The target is a CBS domain-containing protein from Alphaproteobacteria: MRIEQISPITLARLSVVDIDATLESAAIALSHPGIGLLIVSNNAGTATGVLTKTDLIRHISDRNRPATVGTLMSRNIIACDPADDLQAAWQVMVNNRLQNMPVIGAEAKPLGVLDIRDALKVLFEQERIQEHMLTDYIAGIGY

The starting design is a 65-residue minibinder: MRRDYDDDDDDEDLFELLREFEELLERIRRRGGSKGDEDSKTFRRLLRMYMQFRDFFFGDDEVKY

The site spans a helical face of the target, including Trp90, Leu120 and Phe124, and a neighboring loop and strand around Arg97 to Asn100. The binder meets it with two helices and a C-terminal tail. All structures are models, and every effect on binding comes from computation rather than experiment. Substitutions are always in the binder, and each variant is built on and compared with the incumbent, the best design so far.

Q: What follows from p.Asp10Gln, p.Leu25Met and p.Arg27Lys in the first helix? Asp10 grazes target Arg117, Leu25 grazes target Phe124, and Arg27 has no stable partner.

A: Predicted affinity increases, and all three are kept. Gln10 hydrogen-bonds to Arg117, Lys27 forms a salt bridge with target Glu131, and Met25 makes no lasting contact. Binder Ile28 also settles against Glu131. The new polar pairings may explain the gain, though no substitution is tested alone.

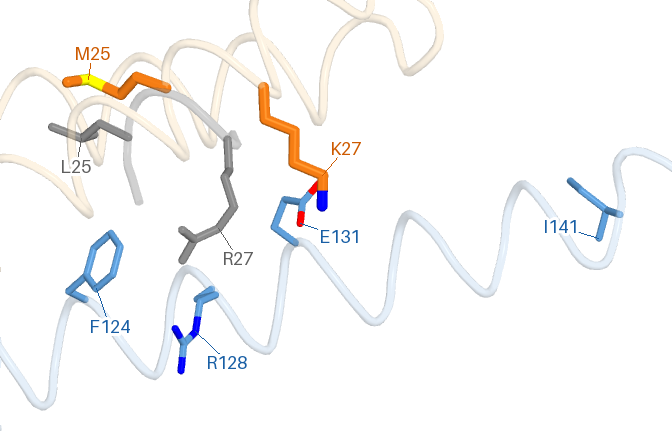
Substitutions p.Arg27Lys and p.Leu25Met near Phe124, Arg128 and Glu131, with old side chains gray, new ones orange and target residues blue. Each close-up shows one of several predicted models, with close polar atoms joined by dashes; the text goes by what most predictions agree on, which may be fewer bonds.

Q: Asp4, in the N-terminal loop, has no regular contact with the target. What does p.Asp4Glu do?

A: Predicted affinity is essentially unchanged, so the incumbent stays. The longer acid finds no partner either.

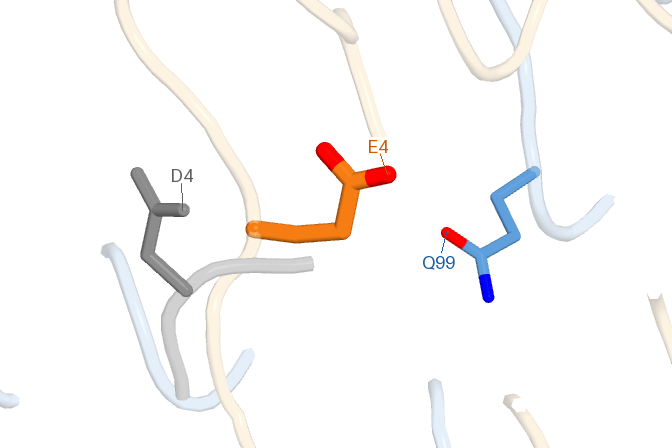
Substitution p.Asp4Glu with target Gln99, the old binder overlaid on the new pose.

Q: Phe21, in the first helix, rests on target Leu120 and Phe124. How does p.Phe21Met fare?

A: Predicted affinity increases, and Met21 is carried forward. It touches the same residues, while binder Met49 loses contact with Leu120. A flexible hydrophobic chain may fit this patch better than a rigid ring, but the contacts alone do not explain the gain.

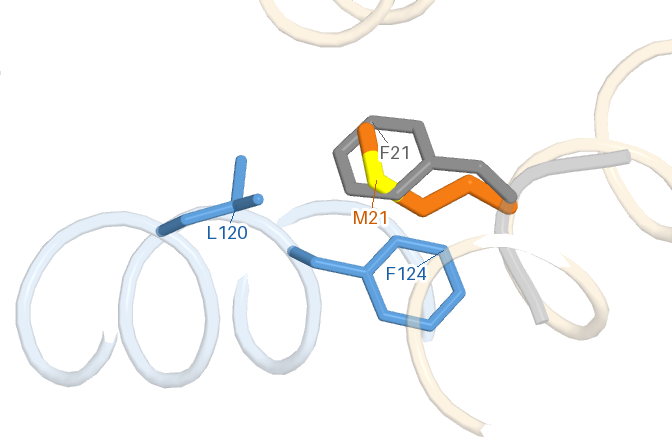
Substitution p.Phe21Met beside target Leu120 and Phe124.

Q: On this incumbent, Asp4 still lacks a target partner. What does p.Asp4Glu do here?

A: There is no appreciable change in predicted affinity. Glu4 again makes no stable contact and is not adopted.

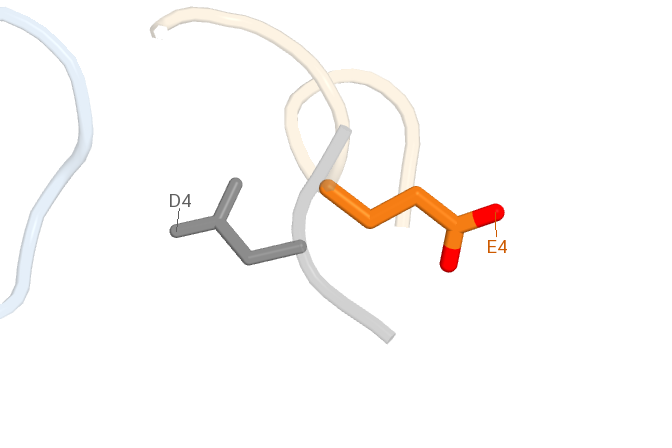
Substitution p.Asp4Glu, with no target residue near enough to draw.

Q: What about p.Lys35Asp, p.Asp39Phe and p.Met49Arg? Lys35, between the helices, lies against target Leu134, Thr135 and Ile138, hydrogen-bonding to the first two. In the second helix, Asp39 is unengaged and Met49 touches target Trp90 and Leu123.

A: Predicted affinity holds level, and the incumbent remains. Asp35 gives up the lysine's contacts, while Phe39 covers Leu134 and Ile138. Arg49 keeps the methionine's partners, reaches target Leu120 and pairs with target Glu127. Gains and losses may cancel.

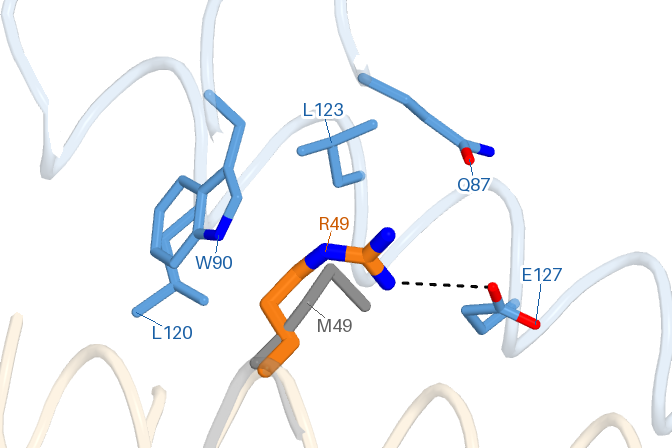
Substitution p.Met49Arg among target Trp90, Leu120, Leu123 and Glu127.

Q: Glu20, in the first helix, leans on target Phe124 and forms a salt bridge with target Arg128. Phe57, in the second, currently has no steady partner. What do p.Glu20Leu and p.Phe57Lys bring?

A: Predicted affinity decreases sharply. Neither new side chain engages the target, and binder Ile28, Arg31 and Arg45 lose contacts with target Glu131, Thr135 and Glu127, respectively. The helices may sit less well, but either substitution could be responsible.

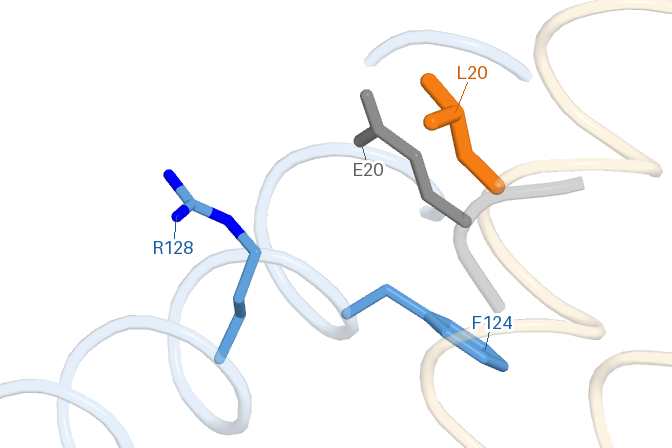
Substitution p.Glu20Leu near target Phe124 and Arg128.

Q: Asp39 is unengaged, and Met49 touches target Trp90 and Leu123. What happens with p.Asp39Phe and p.Met49Arg when Lys35 is left alone?

A: This time predicted affinity decreases. Phe39 again covers target Leu134 and Ile138, and Arg49 keeps the old partners while bonding to target Gln87 and Glu127. Binder Glu20 comes close to the like-charged target Glu125. Placing arginine in a hydrophobic patch may cost more than its bonds return. Asp35 apparently offset the loss earlier, for reasons the contacts do not reveal.

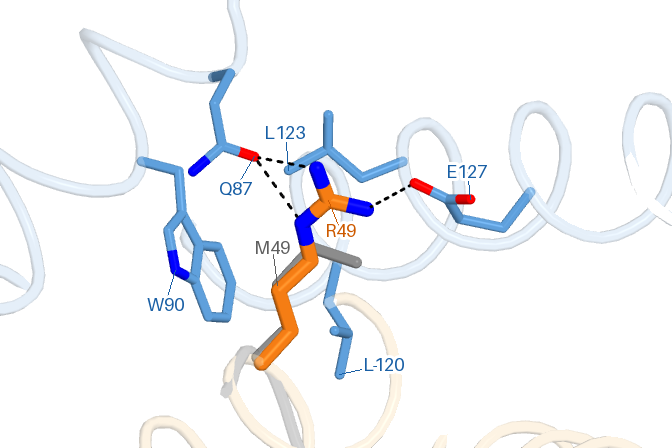
Substitution p.Met49Arg with target Gln87, Trp90, Leu123 and Glu127.

Q: Tyr5, in the N-terminal loop, makes no persistent target contact. Does p.Tyr5Ile matter?

A: Predicted affinity stays about the same, and Tyr5 remains. Ile5 is equally unengaged, suggesting that this end contributes little.

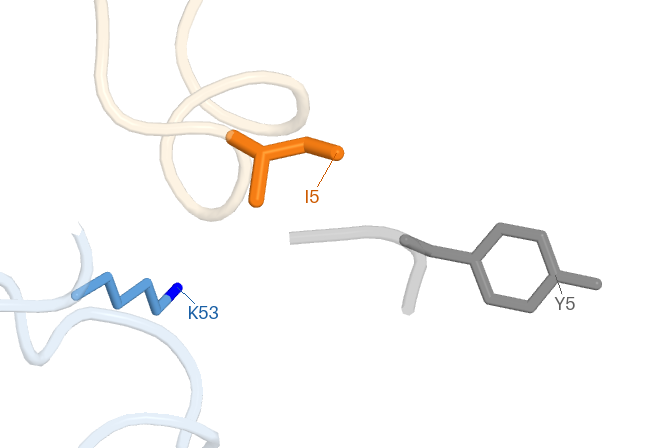
Substitution p.Tyr5Ile with target Lys53, the old binder superposed on the new pose.

Q: How do p.Glu20Phe and p.Arg31Phe affect the first helix? Glu20 contacts target Phe124 and Arg128, while Arg31 forms a salt bridge with target Glu131 and a hydrogen bond with target Thr135.

A: Predicted affinity decreases steeply. Phe20 lies against Phe124, Glu125 and Arg128 without the salt bridge, and Phe31 finds no partner. Binder Leu17 shifts from target Leu120 and Phe124 to Arg117. Rings seem poor replacements along this charged edge, though their effects cannot be separated.

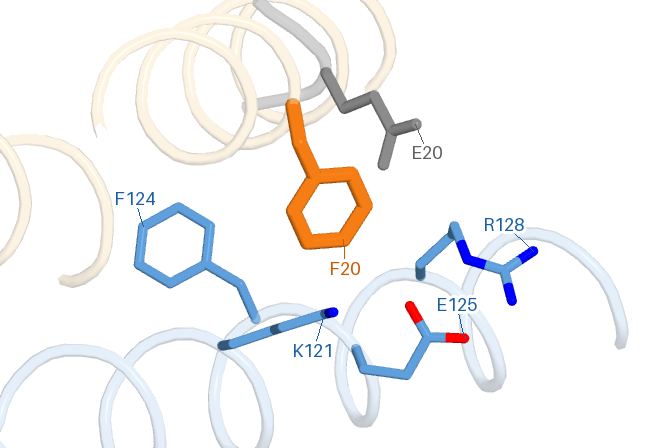
Substitution p.Glu20Phe with target Lys121, Phe124, Glu125 and Arg128.

Q: What results from p.Asp39Phe with p.Phe56Leu? Asp39 has no partner. Phe56, late in the second helix, nestles among target Arg97, Leu98, Gln99 and Ile116, with a backbone hydrogen bond to Arg97.

A: Predicted affinity increases, and both join the incumbent. Phe39 covers target Glu131, Leu134 and Ile138. Leu56 fills the same pocket, its backbone now bonding to Gln99, and binder Asp55 gains a salt bridge and backbone hydrogen bond with Arg97. Some contacts elsewhere disappear. Added hydrophobic coverage and a better pocket fit are both plausible causes, and neither is isolated.

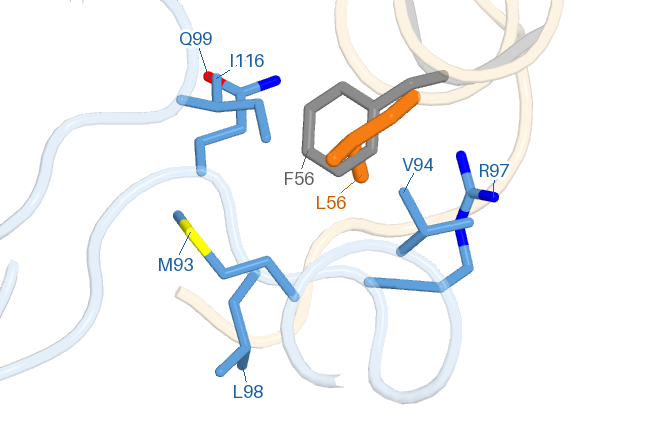
Substitution p.Phe56Leu among target Arg97, Leu98, Gln99 and Ile116.

Q: Leu56 now sits against target Arg97, Leu98, Gln99 and Ile116. What does p.Leu56Arg do?

A: A large decrease in predicted affinity follows. The variant cannot be placed reliably on the target, so its contacts are unknown. A pocket that accepts phenylalanine and leucine probably resists a long cation, especially beside Arg97.

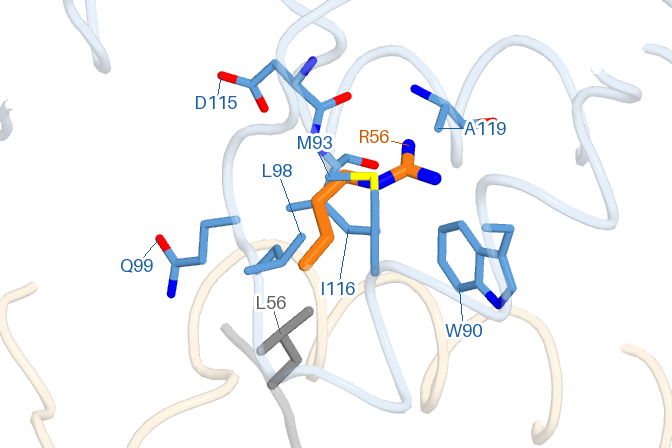
Substitution p.Leu56Arg near target Leu98, Gln99 and Ile116, the variant overlaid on the earlier design's pose.

Q: What of p.Arg31Ile, p.Phe39Asn and p.Tyr65Ser? Arg31 bonds to target Glu131 and Thr135, and Phe39 covers target Glu131, Leu134 and Ile138. The terminal Tyr65 rests on target Leu37, Val50 and Leu98 and hydrogen-bonds to Ile78 and Asn100.

A: Predicted affinity decreases. Ile31 touches only Ile138, Asn39 merely brushes Leu134, and Ser65 loses its hold. Binder Glu62 also loses its salt bridge with target Arg58. Both ends of the interface probably loosen, with each substitution's share unknown.

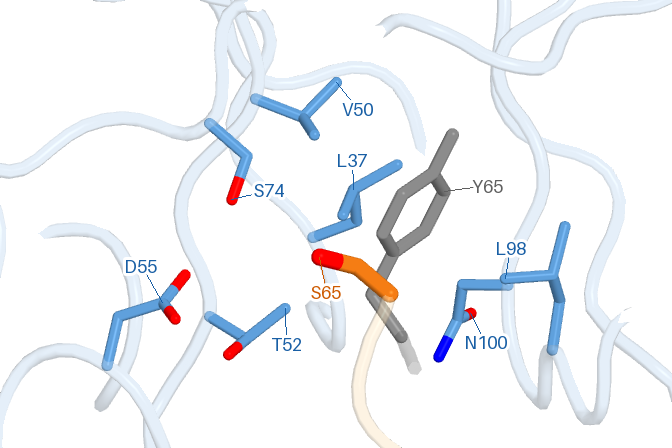
Substitution p.Tyr65Ser near target Leu37, Val50, Leu98 and Asn100.

Q: How do p.Leu14Val, p.Met49Arg and p.Phe53Ile perform? Leu14, in the first helix, touches target Arg117. In the second, Met49 meets target Trp90 and Leu123, and Phe53 spans target Trp90, Ile116, Arg117 and Leu120.

A: The result is a decrease in predicted affinity. Val14 keeps its contact, Ile53 no longer reaches Arg117, and Arg49 again bonds to target Gln87 and Glu127. Binder Leu56 loses its hydrogen bond to target Gln99. Smaller side chains and added charge may each weaken the hydrophobic center.

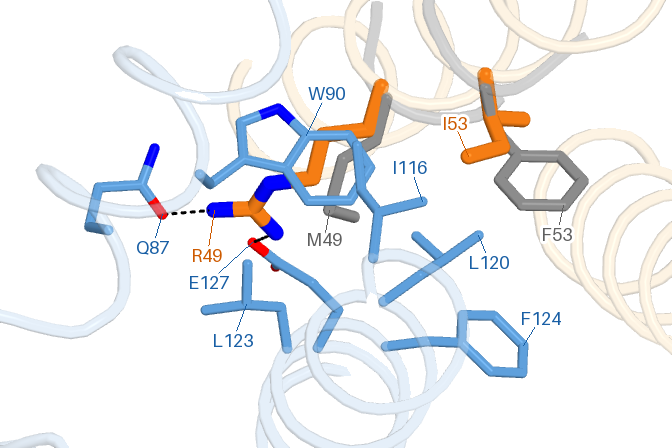
Substitutions p.Met49Arg and p.Phe53Ile with target Trp90, Ile116, Leu120, Leu123 and Glu127.

Q: Tyr5 is unengaged, while Glu20 touches target Phe124 and pairs with Arg128. What do p.Tyr5Ile and p.Glu20Gln change?

A: Predicted affinity barely moves, and neither is kept. Ile5 stays free, and Gln20 retains Phe124 without the salt bridge. That bridge therefore looks dispensable, and its loss is unlikely to explain the earlier large drops by itself.

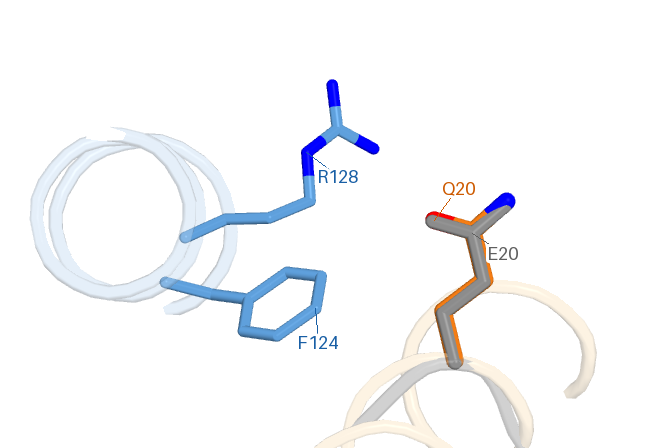
Substitution p.Glu20Gln beside target Phe124 and Arg128.

Q: Glu38, at the start of the second helix, rests on target Leu134. What is the effect of p.Glu38Pro?

A: Predicted affinity is about level, so Glu38 stays. Pro38 keeps the contact, and binder Met49 regains target Leu120. Proline is often tolerated in a helix's first turn, which may apply here.

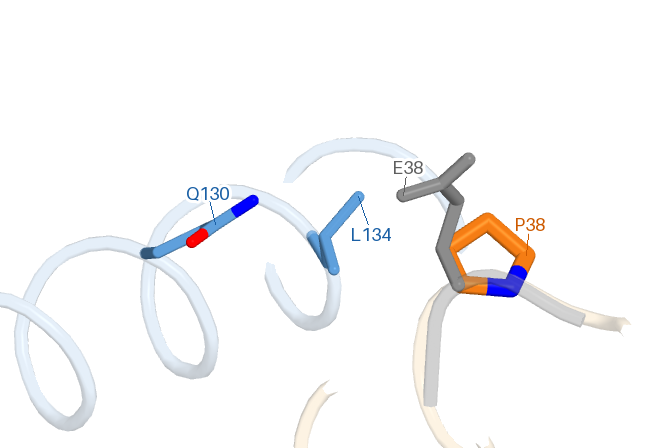
Substitution p.Glu38Pro near target Gln130 and Leu134.

Q: What follows from p.Leu17Phe, p.Glu20Gln and p.Lys64Pro? In the first helix, Leu17 touches target Leu120, Lys121 and Phe124, and Glu20 contacts Phe124 and Arg128. In the tail, Lys64 lies on target Ile78 and Leu98 and shares a backbone hydrogen bond with Arg97.

A: Predicted affinity decreases. Phe17 keeps the same partners, Gln20 only skims Phe124, and Pro64 just rests on Arg97. Binder Lys27 loses its salt bridge with target Glu131. Proline lacks a backbone NH and may disrupt the tail's pairing, though the bulkier Phe17 could also contribute.

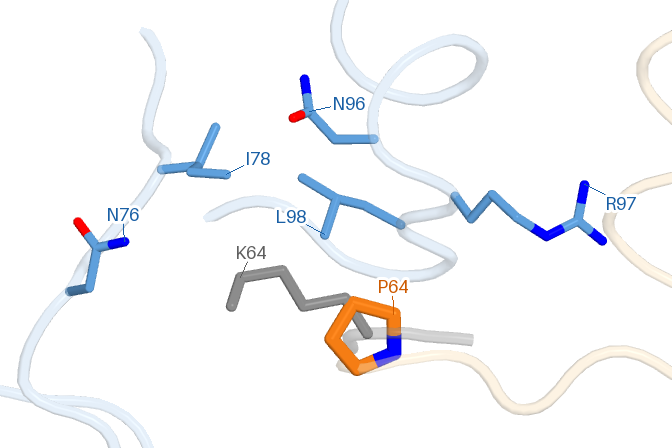
Substitution p.Lys64Pro near target Ile78, Arg97 and Leu98.

The best design overall carries p.Asp10Gln, p.Phe21Met, p.Leu25Met, p.Arg27Lys, p.Asp39Phe and p.Phe56Leu. Its interface is modelled confidently, and its predicted affinity is far above that of the start.

Its sequence is: MRRDYDDDDQDEDLFELLREMEELMEKIRRRGGSKGDEFSKTFRRLLRMYMQFRDLFFGDDEVKY

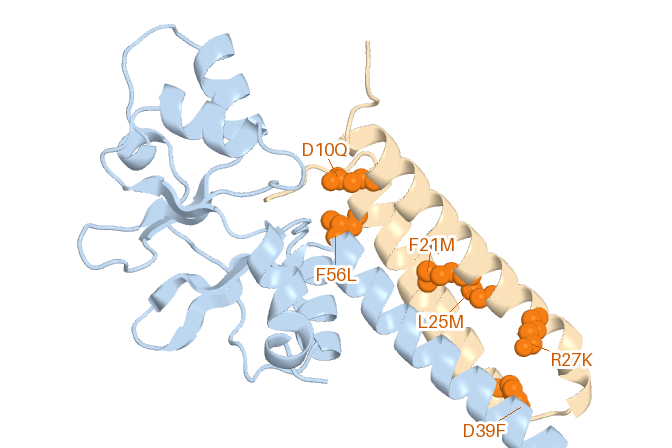
The final complex, with the target pale blue, the binder pale orange and side chains that differ from the start as orange spheres.

The predictions favor a hydrophobic center, with binder Leu17, Met21, Leu24, Leu46, Met49 and Phe53 covering the target face around Trp90, Leu120 and Phe124. Methionine beats phenylalanine at 21. Binder position 56 suits a nonpolar side chain such as leucine, beside target Leu98 and Ile116, and Phe39 can cover target Leu134 and Ile138.

Around this center, they favor cations at binder positions 27, 31 and 45 facing target Glu131 and Glu127, Asp55 facing target Arg97, and glutamate or glutamine at 20. The tail is best left with its backbone pairing at Lys64 and its aromatic anchor, Tyr65, while the binder's positions 4, 5 and 38 tolerate the changes tried.

The clearest thing to avoid is arginine at binder position 56. Arginine at 49, hydrophobic residues at 20 or 31, proline at 64 and serine at 65 also look unpromising, although each is tested only alongside other substitutions.